User: The target is a predicted pPIWI-associating nuclease group 2 domain-containing protein from bacteria.

Target sequence: MDDKNRMLRRKIVVAVQATDYQDTQAWSDLDLLSTSTQIDTVETFENEIRFEGDQFQGPLTWYVVLRYGMNTDDPLETSESFPGTFHGRVVDSEPVIDDMTVDTSSFHGEIADHDASDF

Starting nanobody, numbered sequentially: QVQLQESGGGLVQAGGSLRLSCTTSGFTFDDYISSWFRQAPGEEREFVGAINWRGDKTDYADSVKGRFTISRDNAKNTFYLQMNSLKTEDTAVYYCARLDIDPSRRLARVWGQGTQVTVSS

Predicted complex (target, then binder):
Amino acid sequence: MDDKNRMLRRKIVVAVQATDYQDTQAWSDLDLLSTSTQIDTVETFENEIRFEGDQFQGPLTWYVVLRYGMNTDDPLETSESFPGTFHGRVVDSEPVIDDMTVDTSSFHGEIADHDASDF
Amino acid sequence: QVQLQESGGGLVQAGGSLRLSCTTSGFTFDDYISSWFRQAPGEEREFVGAINWRGDKTDYADSVKGRFTISRDNAKNTFYLQMNSLKTEDTAVYYCARLDIDPSRRLARVWGQGTQVTVSS
């Protein structure tokens, strides 16, 4: 695939990786999931970035560590991943990330179900 | 040891309001997500909403956003689902749920027994 925007795509990836993730909408949804959610890494998909005028958007994957029971003798960490998106604008030939999102719906469906009596 | 008990279900007319409560006990974590789910006959169980342990962040399914509100009272070990502007499609068994670590050291969601909500037209 010929990509006439290759340099811009690379700049966008760098800008995504440099974003303060706690300033994004995704952080609100990720922080909800555990006591001390840590974003481990963000995977970007350079060739899937779409452009419309001076705007862009693309997919990403959040890799996080969820932490529970931190005030107990037996804390738990789990590694999870969730899909998401970013979007932004090109200003003076430089990308600006406007926001990043996450879809955490799989978390609500993947946790093992137990009756209260099982504990 | 752990318990969740829903209350407040019943029959209500469309456009009305209802408040569900979930009282919990016996949990070892104080840093847990509290959630509401619902299941209509012949359908899969559906996420309704969640609130974090601090009570300062919430998430809701699109179908209930703006109409339902989750809150919690940690002193009473209780969390709530306030349901306003009820529609007939909100008719379901509502379950409260909470996270804990099961005996095999896996993250698990513990469920209540469910309470019926029926919205009549």

Advisor: All structures and binding effects discussed here are computed, not measured in a laboratory.

User: The first step mutates the binder: L to F at position 99 and V to Y at position 110. In CDR3, L99 rests against target Y68 and F107, and V110 against target A116 and F119. What happens?

Advisor: Predicted affinity decreases, so the starting design remains the baseline. No reliable binding geometry emerges; the aromatic rings may be too bulky here.

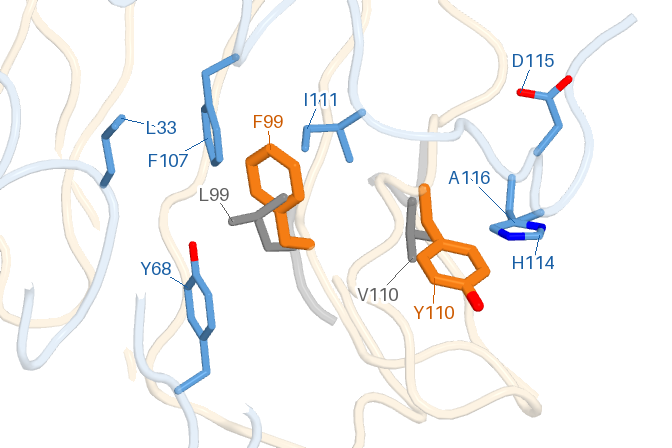
L to F at position 99 and V to Y at position 110 near target Y68, F107 and A116, with old side chains gray, new ones orange and target residues blue. The close-ups each come from a single predicted structure, whose polar contacts are dashed; some don't hold up in repeat predictions, and the text doesn't count them.

User: What about N to P at position 52 and R to E at position 109? N52 grazes target L32, while R109 contacts target H108 and I111 and forms backbone hydrogen bonds with A112 and H114.

Advisor: This is expected to hurt greatly. The binder cannot be placed confidently, but proline could distort CDR2, and glutamate lacks arginine's reach and hydrogen-bond donors.

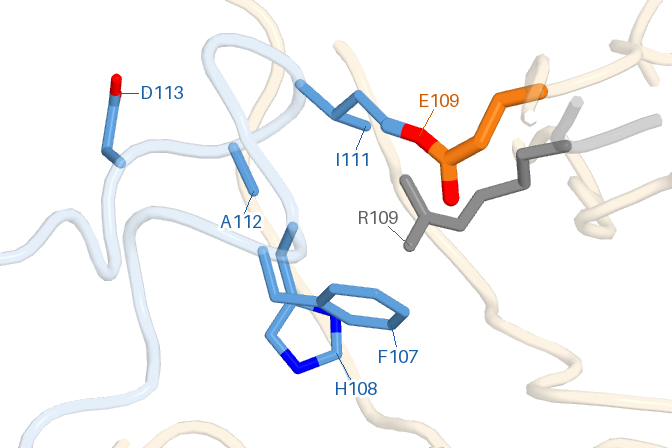
R to E at position 109, beside target H108 and I111.

User: And D to I at position 102 with L to A at position 107? D102 touches target F119; L107 nestles among target Y68, L76, F107 and I111.

Advisor: The pair is computed to be unfavorable, with no dependable model of the complex. Alanine may leave that hydrophobic patch underfilled.

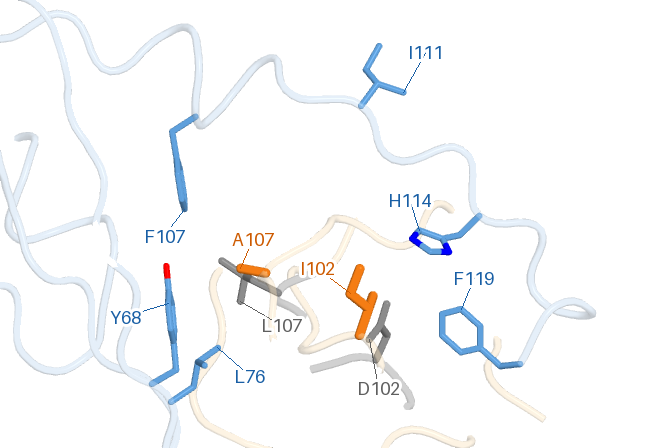
D to I at position 102 and L to A at position 107, with target Y68, L76 and F119.

User: Next come R to N at position 54 and R to K at position 105. These arginines form salt bridges with target D31 and D74, respectively, and R105 also hydrogen-bonds to the target backbone.

Advisor: Predicted affinity is about the same, and the baseline stays. N54 has no stable contact and K105 keeps only the salt bridge, suggesting neither arginine is essential.

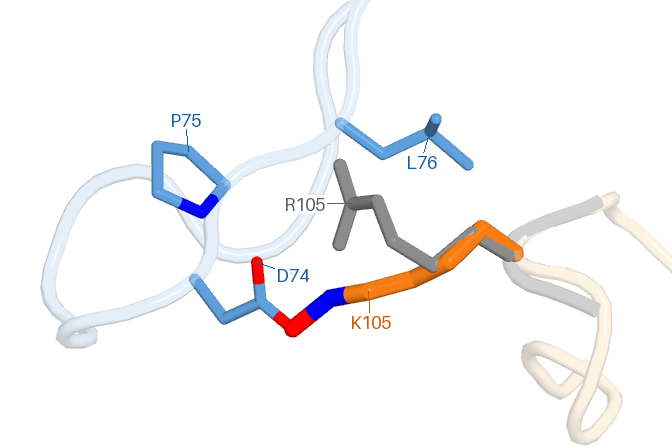
R to K at position 105, near target D74 and P75.

User: How about L to Q at position 107, where leucine meets the target's hydrophobic patch, and R to K at position 109, where arginine hydrogen-bonds to target H108's backbone?

Advisor: Predicted affinity decreases, and the new contacts are uncertain. A polar amide may suit the patch poorly, and lysine keeps the charge without arginine's bonding geometry.

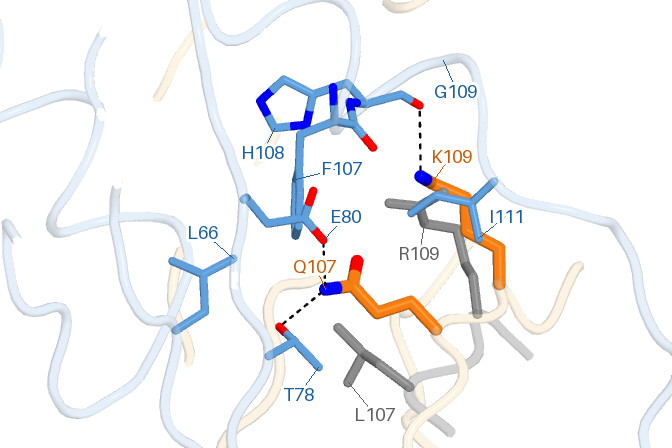
L to Q at position 107 and R to K at position 109, with target F107, H108 and I111.

User: What of D to T at position 30 and D to G at position 59? D30 has no regular partner, and D59 lies near target D29, also negative.

Advisor: The step is computed to be neutral and is not kept. T30 hydrogen-bonds to target N71 and G59 removes the like-charge pairing, but binder L107 loses target F107, perhaps offsetting those gains.

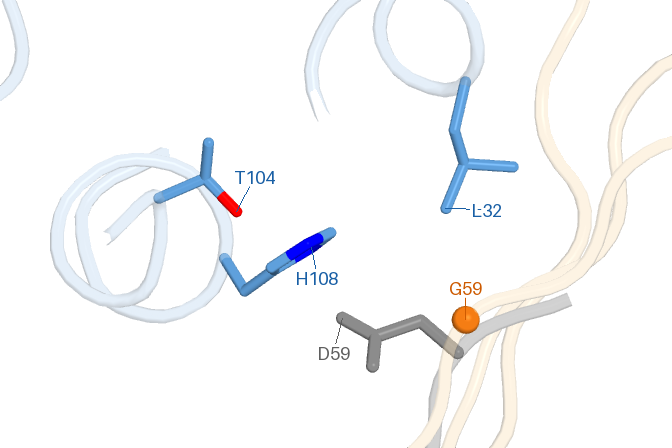
D to G at position 59, near target L32.

User: Suppose D to A at position 59, near target D29, accompanies R to E at position 109, against target H108 and I111?

Advisor: That is expected to hurt, and no clear docking results. Both steps containing E109 fare poorly, which casts suspicion on it without isolating it.

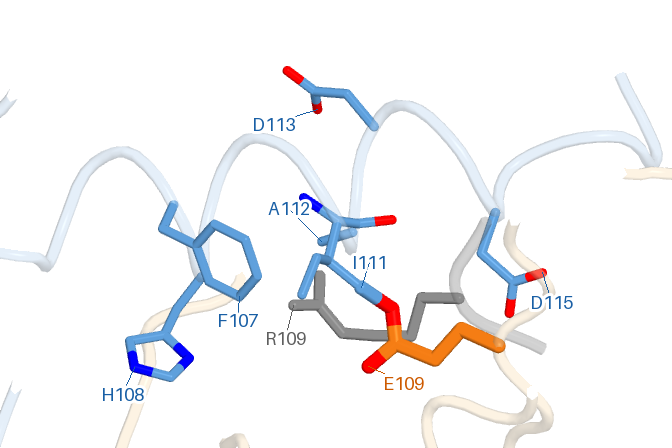
R to E at position 109, with target H108, I111 and D113.

User: What about A to L at position 50 and V to T at position 110? A50 brushes target L32 and H108; V110 meets target A116 and F119.

Advisor: The combination is computed to be unfavorable. Its geometry is unresolved, though leucine could crowd a tight space, and threonine brings a hydroxyl to a nonpolar contact.

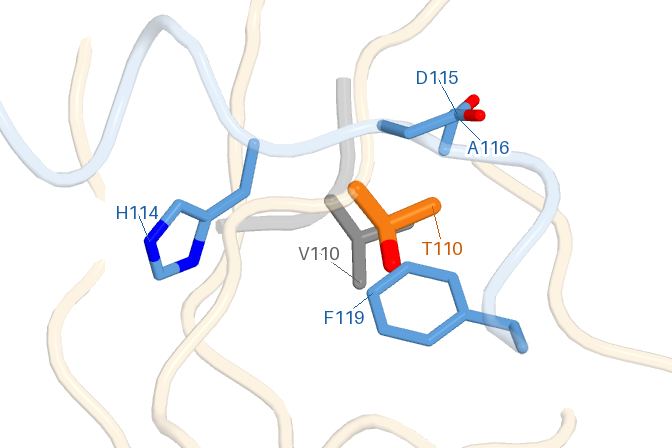
V to T at position 110, beside target A116 and F119.

User: And I to W at position 33 with L to Q at position 99? I33, in CDR1, lies against the target's helical L32 and L33, and L99 against target Y68 and F107.

Advisor: Predicted affinity decreases sharply, without a trustworthy placement. Tryptophan may be too large beside the helix, and glutamine too polar for the aromatic rings.

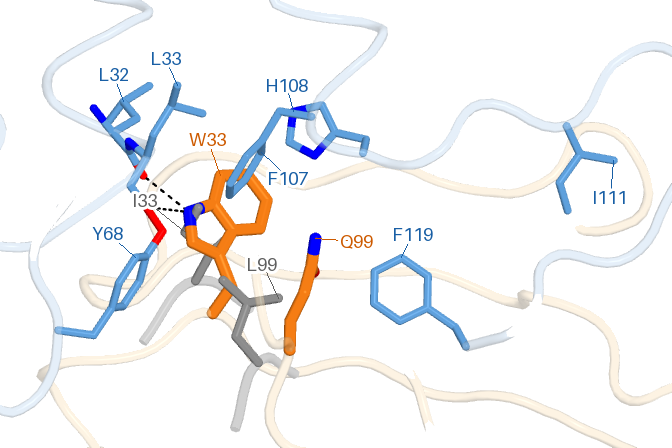
I to W at position 33 and L to Q at position 99, with target L32, L33, Y68 and F107.

User: Next are I to Y at position 101 and L to V at position 107. Both original residues touch target L76, with L107 reaching across the hydrophobic patch.

Advisor: These mutations are expected to hurt. The contacts cannot be read reliably, but valine may fall short where leucine reaches, or tyrosine may crowd the loop.

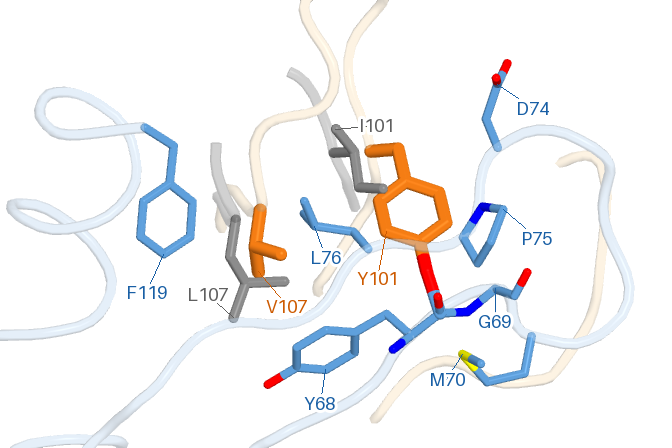
I to Y at position 101 and L to V at position 107, near target Y68 and L76.

User: What follows from R to G at position 105 and A to V at position 108? R105 engages target D74 and P75, and A108 touches target H114.

Advisor: Predicted affinity is essentially unchanged, so the baseline stands. G105 only skims target L76, while V108 keeps the H114 contact. Either both matter little or their effects cancel.

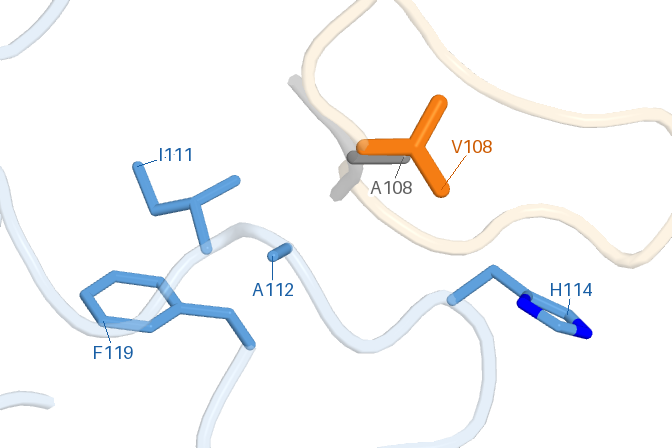
A to V at position 108, beside target H114.

User: What if I to L at position 33 joins A to V at position 108? The old residues contact target L32 and L33, and target H114, respectively.

Advisor: Predicted affinity increases, making this the baseline. Binder L33 keeps only target L32, and V108 still meets H114. Binder D59 gains target L32 and binder V110 gains H114, while binder V2 loses target A116. Subtle repacking may be responsible, but neither mutation can be credited alone.

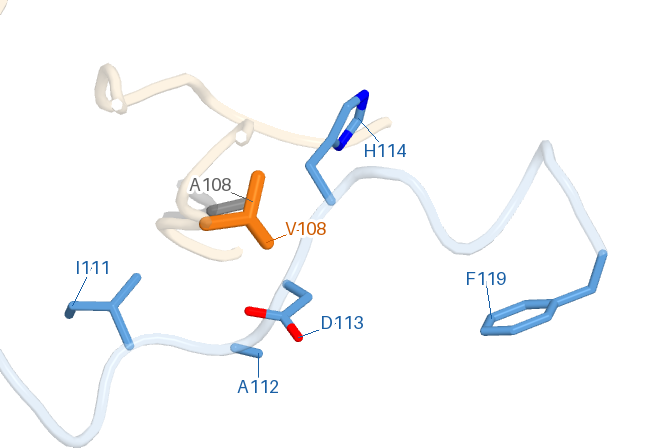
A to V at position 108, with target A112 and H114.

User: How about P to L at position 103, which lacks a lasting contact, and R to H at position 105, which pairs with target D74?

Advisor: Little change is expected, and neither is carried forward. L103 finds no steady partner. H105 hydrogen-bonds to target D74 and P75 and touches L76, plausibly compensating for the salt bridge.

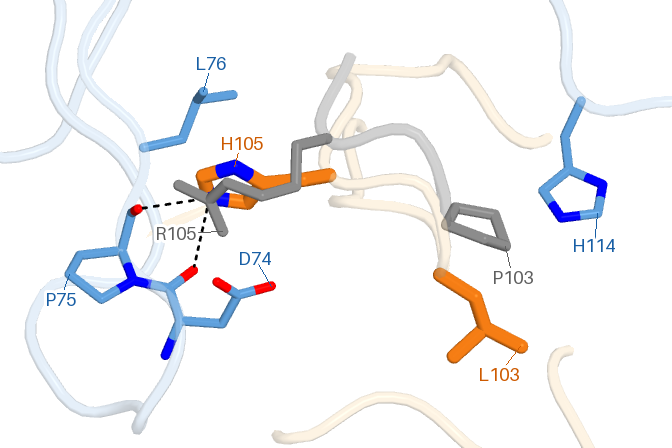
P to L at position 103 and R to H at position 105, with target D74, P75 and L76.

User: And L to P at position 99, against target Y68 and F107, with V to A at position 108, against target H114?

Advisor: This is computed to be unfavorable, with no convincing bound arrangement. Proline may bend CDR3 and sacrifice leucine's packing, while alanine may undo some of the earlier gain.

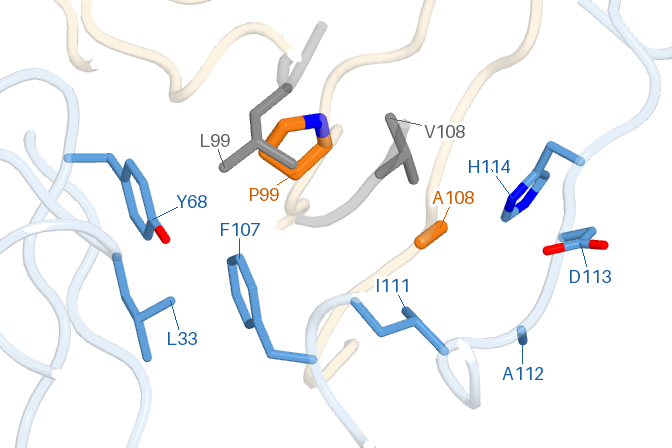
L to P at position 99 and V to A at position 108, near target Y68, F107 and H114.

User: What about L to I at position 33 and K to R at position 57? Binder L33 touches target L32, and K57 forms a salt bridge with target D31.

Advisor: The pair is expected to help and enters the baseline. I33 regains target L33, while R57 keeps the salt bridge and adds target S28 and L32. Broader coverage of this helix is a likely reason.

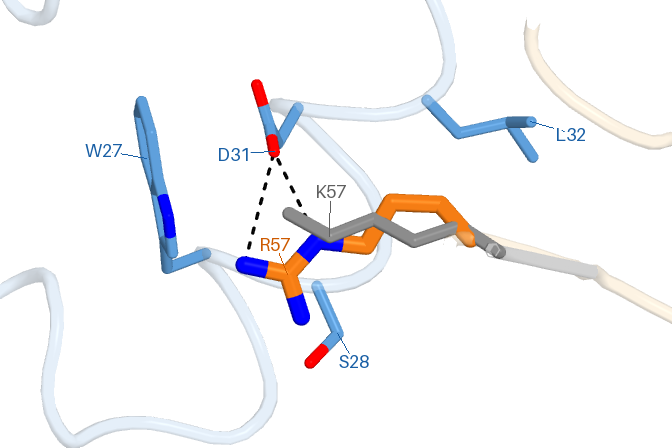
K to R at position 57, beside target S28, D31 and L32.

User: Next are L to I at position 99 and D to N at position 102. L99 now contacts target Y68, F107 and I111; D102 has no consistent partner.

Advisor: Predicted affinity decreases. I99 loses target Y68, although N102 reaches target D118 and packing appears elsewhere on target T72 and L76. Isoleucine's branching near the backbone may fit this site less well.

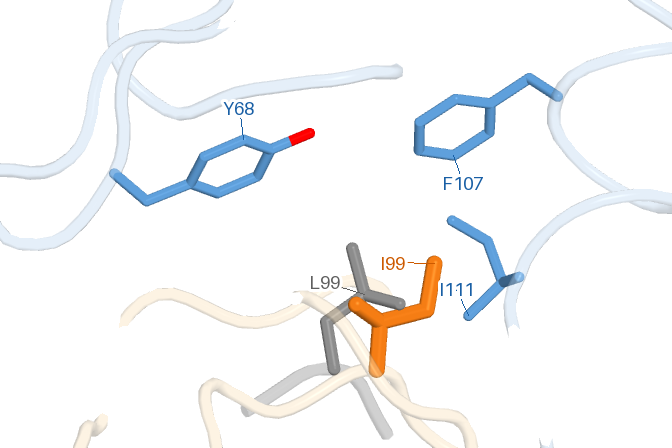
L to I at position 99, among target Y68, F107 and I111.

User: What of N to V at position 52, against target L32, and L to I at position 107, against target Y68, F107 and I111?

Advisor: They are computed to be strongly unfavorable, leaving the binding geometry uncertain. Position 107 may need leucine's particular shape, or asparagine may support the CDR2 conformation.

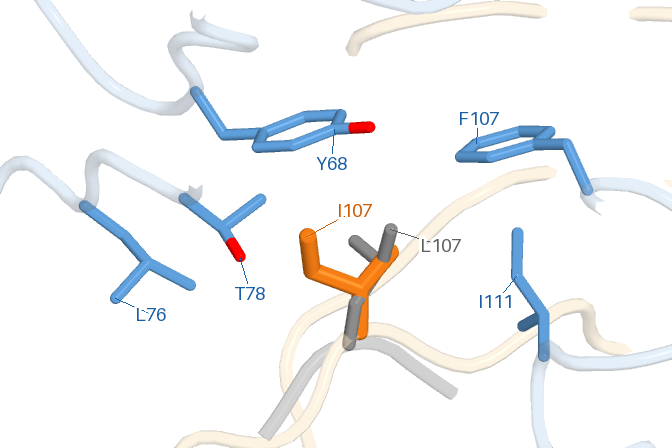
L to I at position 107, near target Y68, F107 and I111.

User: And Y to T at position 32 with V to L at position 108? Y32 makes no persistent contact, and V108 rests on target H114.

Advisor: This is computed to be favorable and becomes the baseline. T32 meets target Y68, while L108 only grazes target A112 and H114. Binder F29, F37 and R54 gain target L76, H108 and T35, respectively, though binder D59 and L107 lose some packing. The smaller threonine may let CDR1 settle closer, but its effect is not isolated.

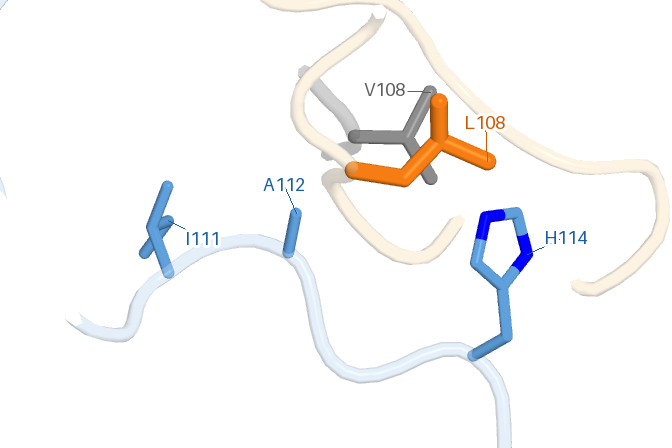
V to L at position 108, beside target A112 and H114.

User: How about F to S at position 29 and R to N at position 105? F29 covers target Y68, G69 and L76; R105 bonds with target D74 and P75.

Advisor: These are expected to hurt, so the baseline holds. S29 merely brushes target G69, N105 trades the polar bonds for contact with target L76, and binder L99 loses target Y68. Since other replacements at 105 appear tolerated, losing the aromatic ring is the likelier cause.

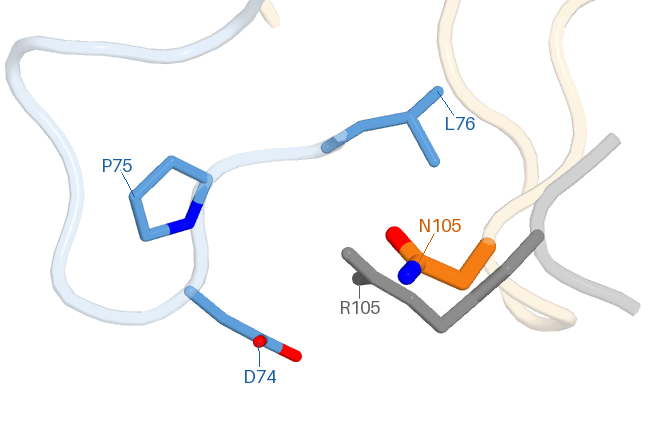
R to N at position 105, with target D74, P75 and L76.

User: Which design ranks highest, and what does this target want?

Advisor: The best carries Y to T at position 32, K to R at position 57 and A to L at position 108. Predicted affinity increases greatly over the start, and the modelled interface is moderately confident.

Final sequence: QVQLQESGGGLVQAGGSLRLSCTTSGFTFDDTISSWFRQAPGEEREFVGAINWRGDRTDYADSVKGRFTISRDNAKNTFYLQMNSLKTEDTAVYYCARLDIDPSRRLLRVWGQGTQVTVSS

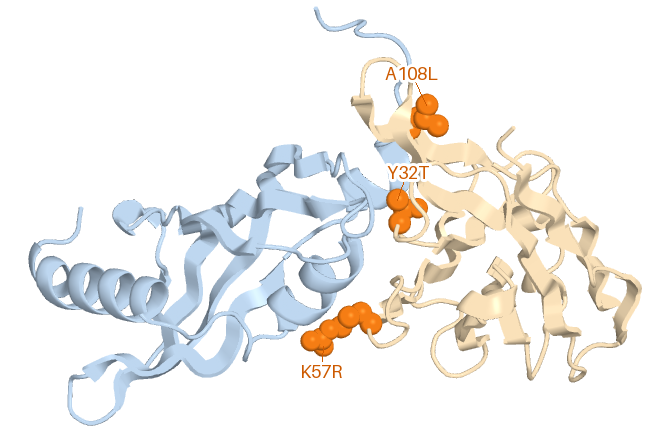
The final complex, with target pale blue, binder pale orange and side chains differing from the start as orange spheres.

The predictions favor hydrophobic packing around target Y68, L76 and F107, supplied by binder F29, L99 and L107, with a small T32 alongside. Against the target helix bearing D31 and L32, they favor an aliphatic residue at binder position 33, asparagine at 52 and arginine at 57. Binder D31 hydrogen-bonds to target T35, G69 and M70, and binder R109 to the backbone of target F107. Binder positions 105 and 108 appear more permissive.

Because the mutations come in pairs, individual preferences are inferences. Still, the predictions argue against replacing binder L99 or L107, even with isoleucine, against losing F29, N52, R109 or V110, and against bulky residues such as tryptophan at 33 or leucine at 50.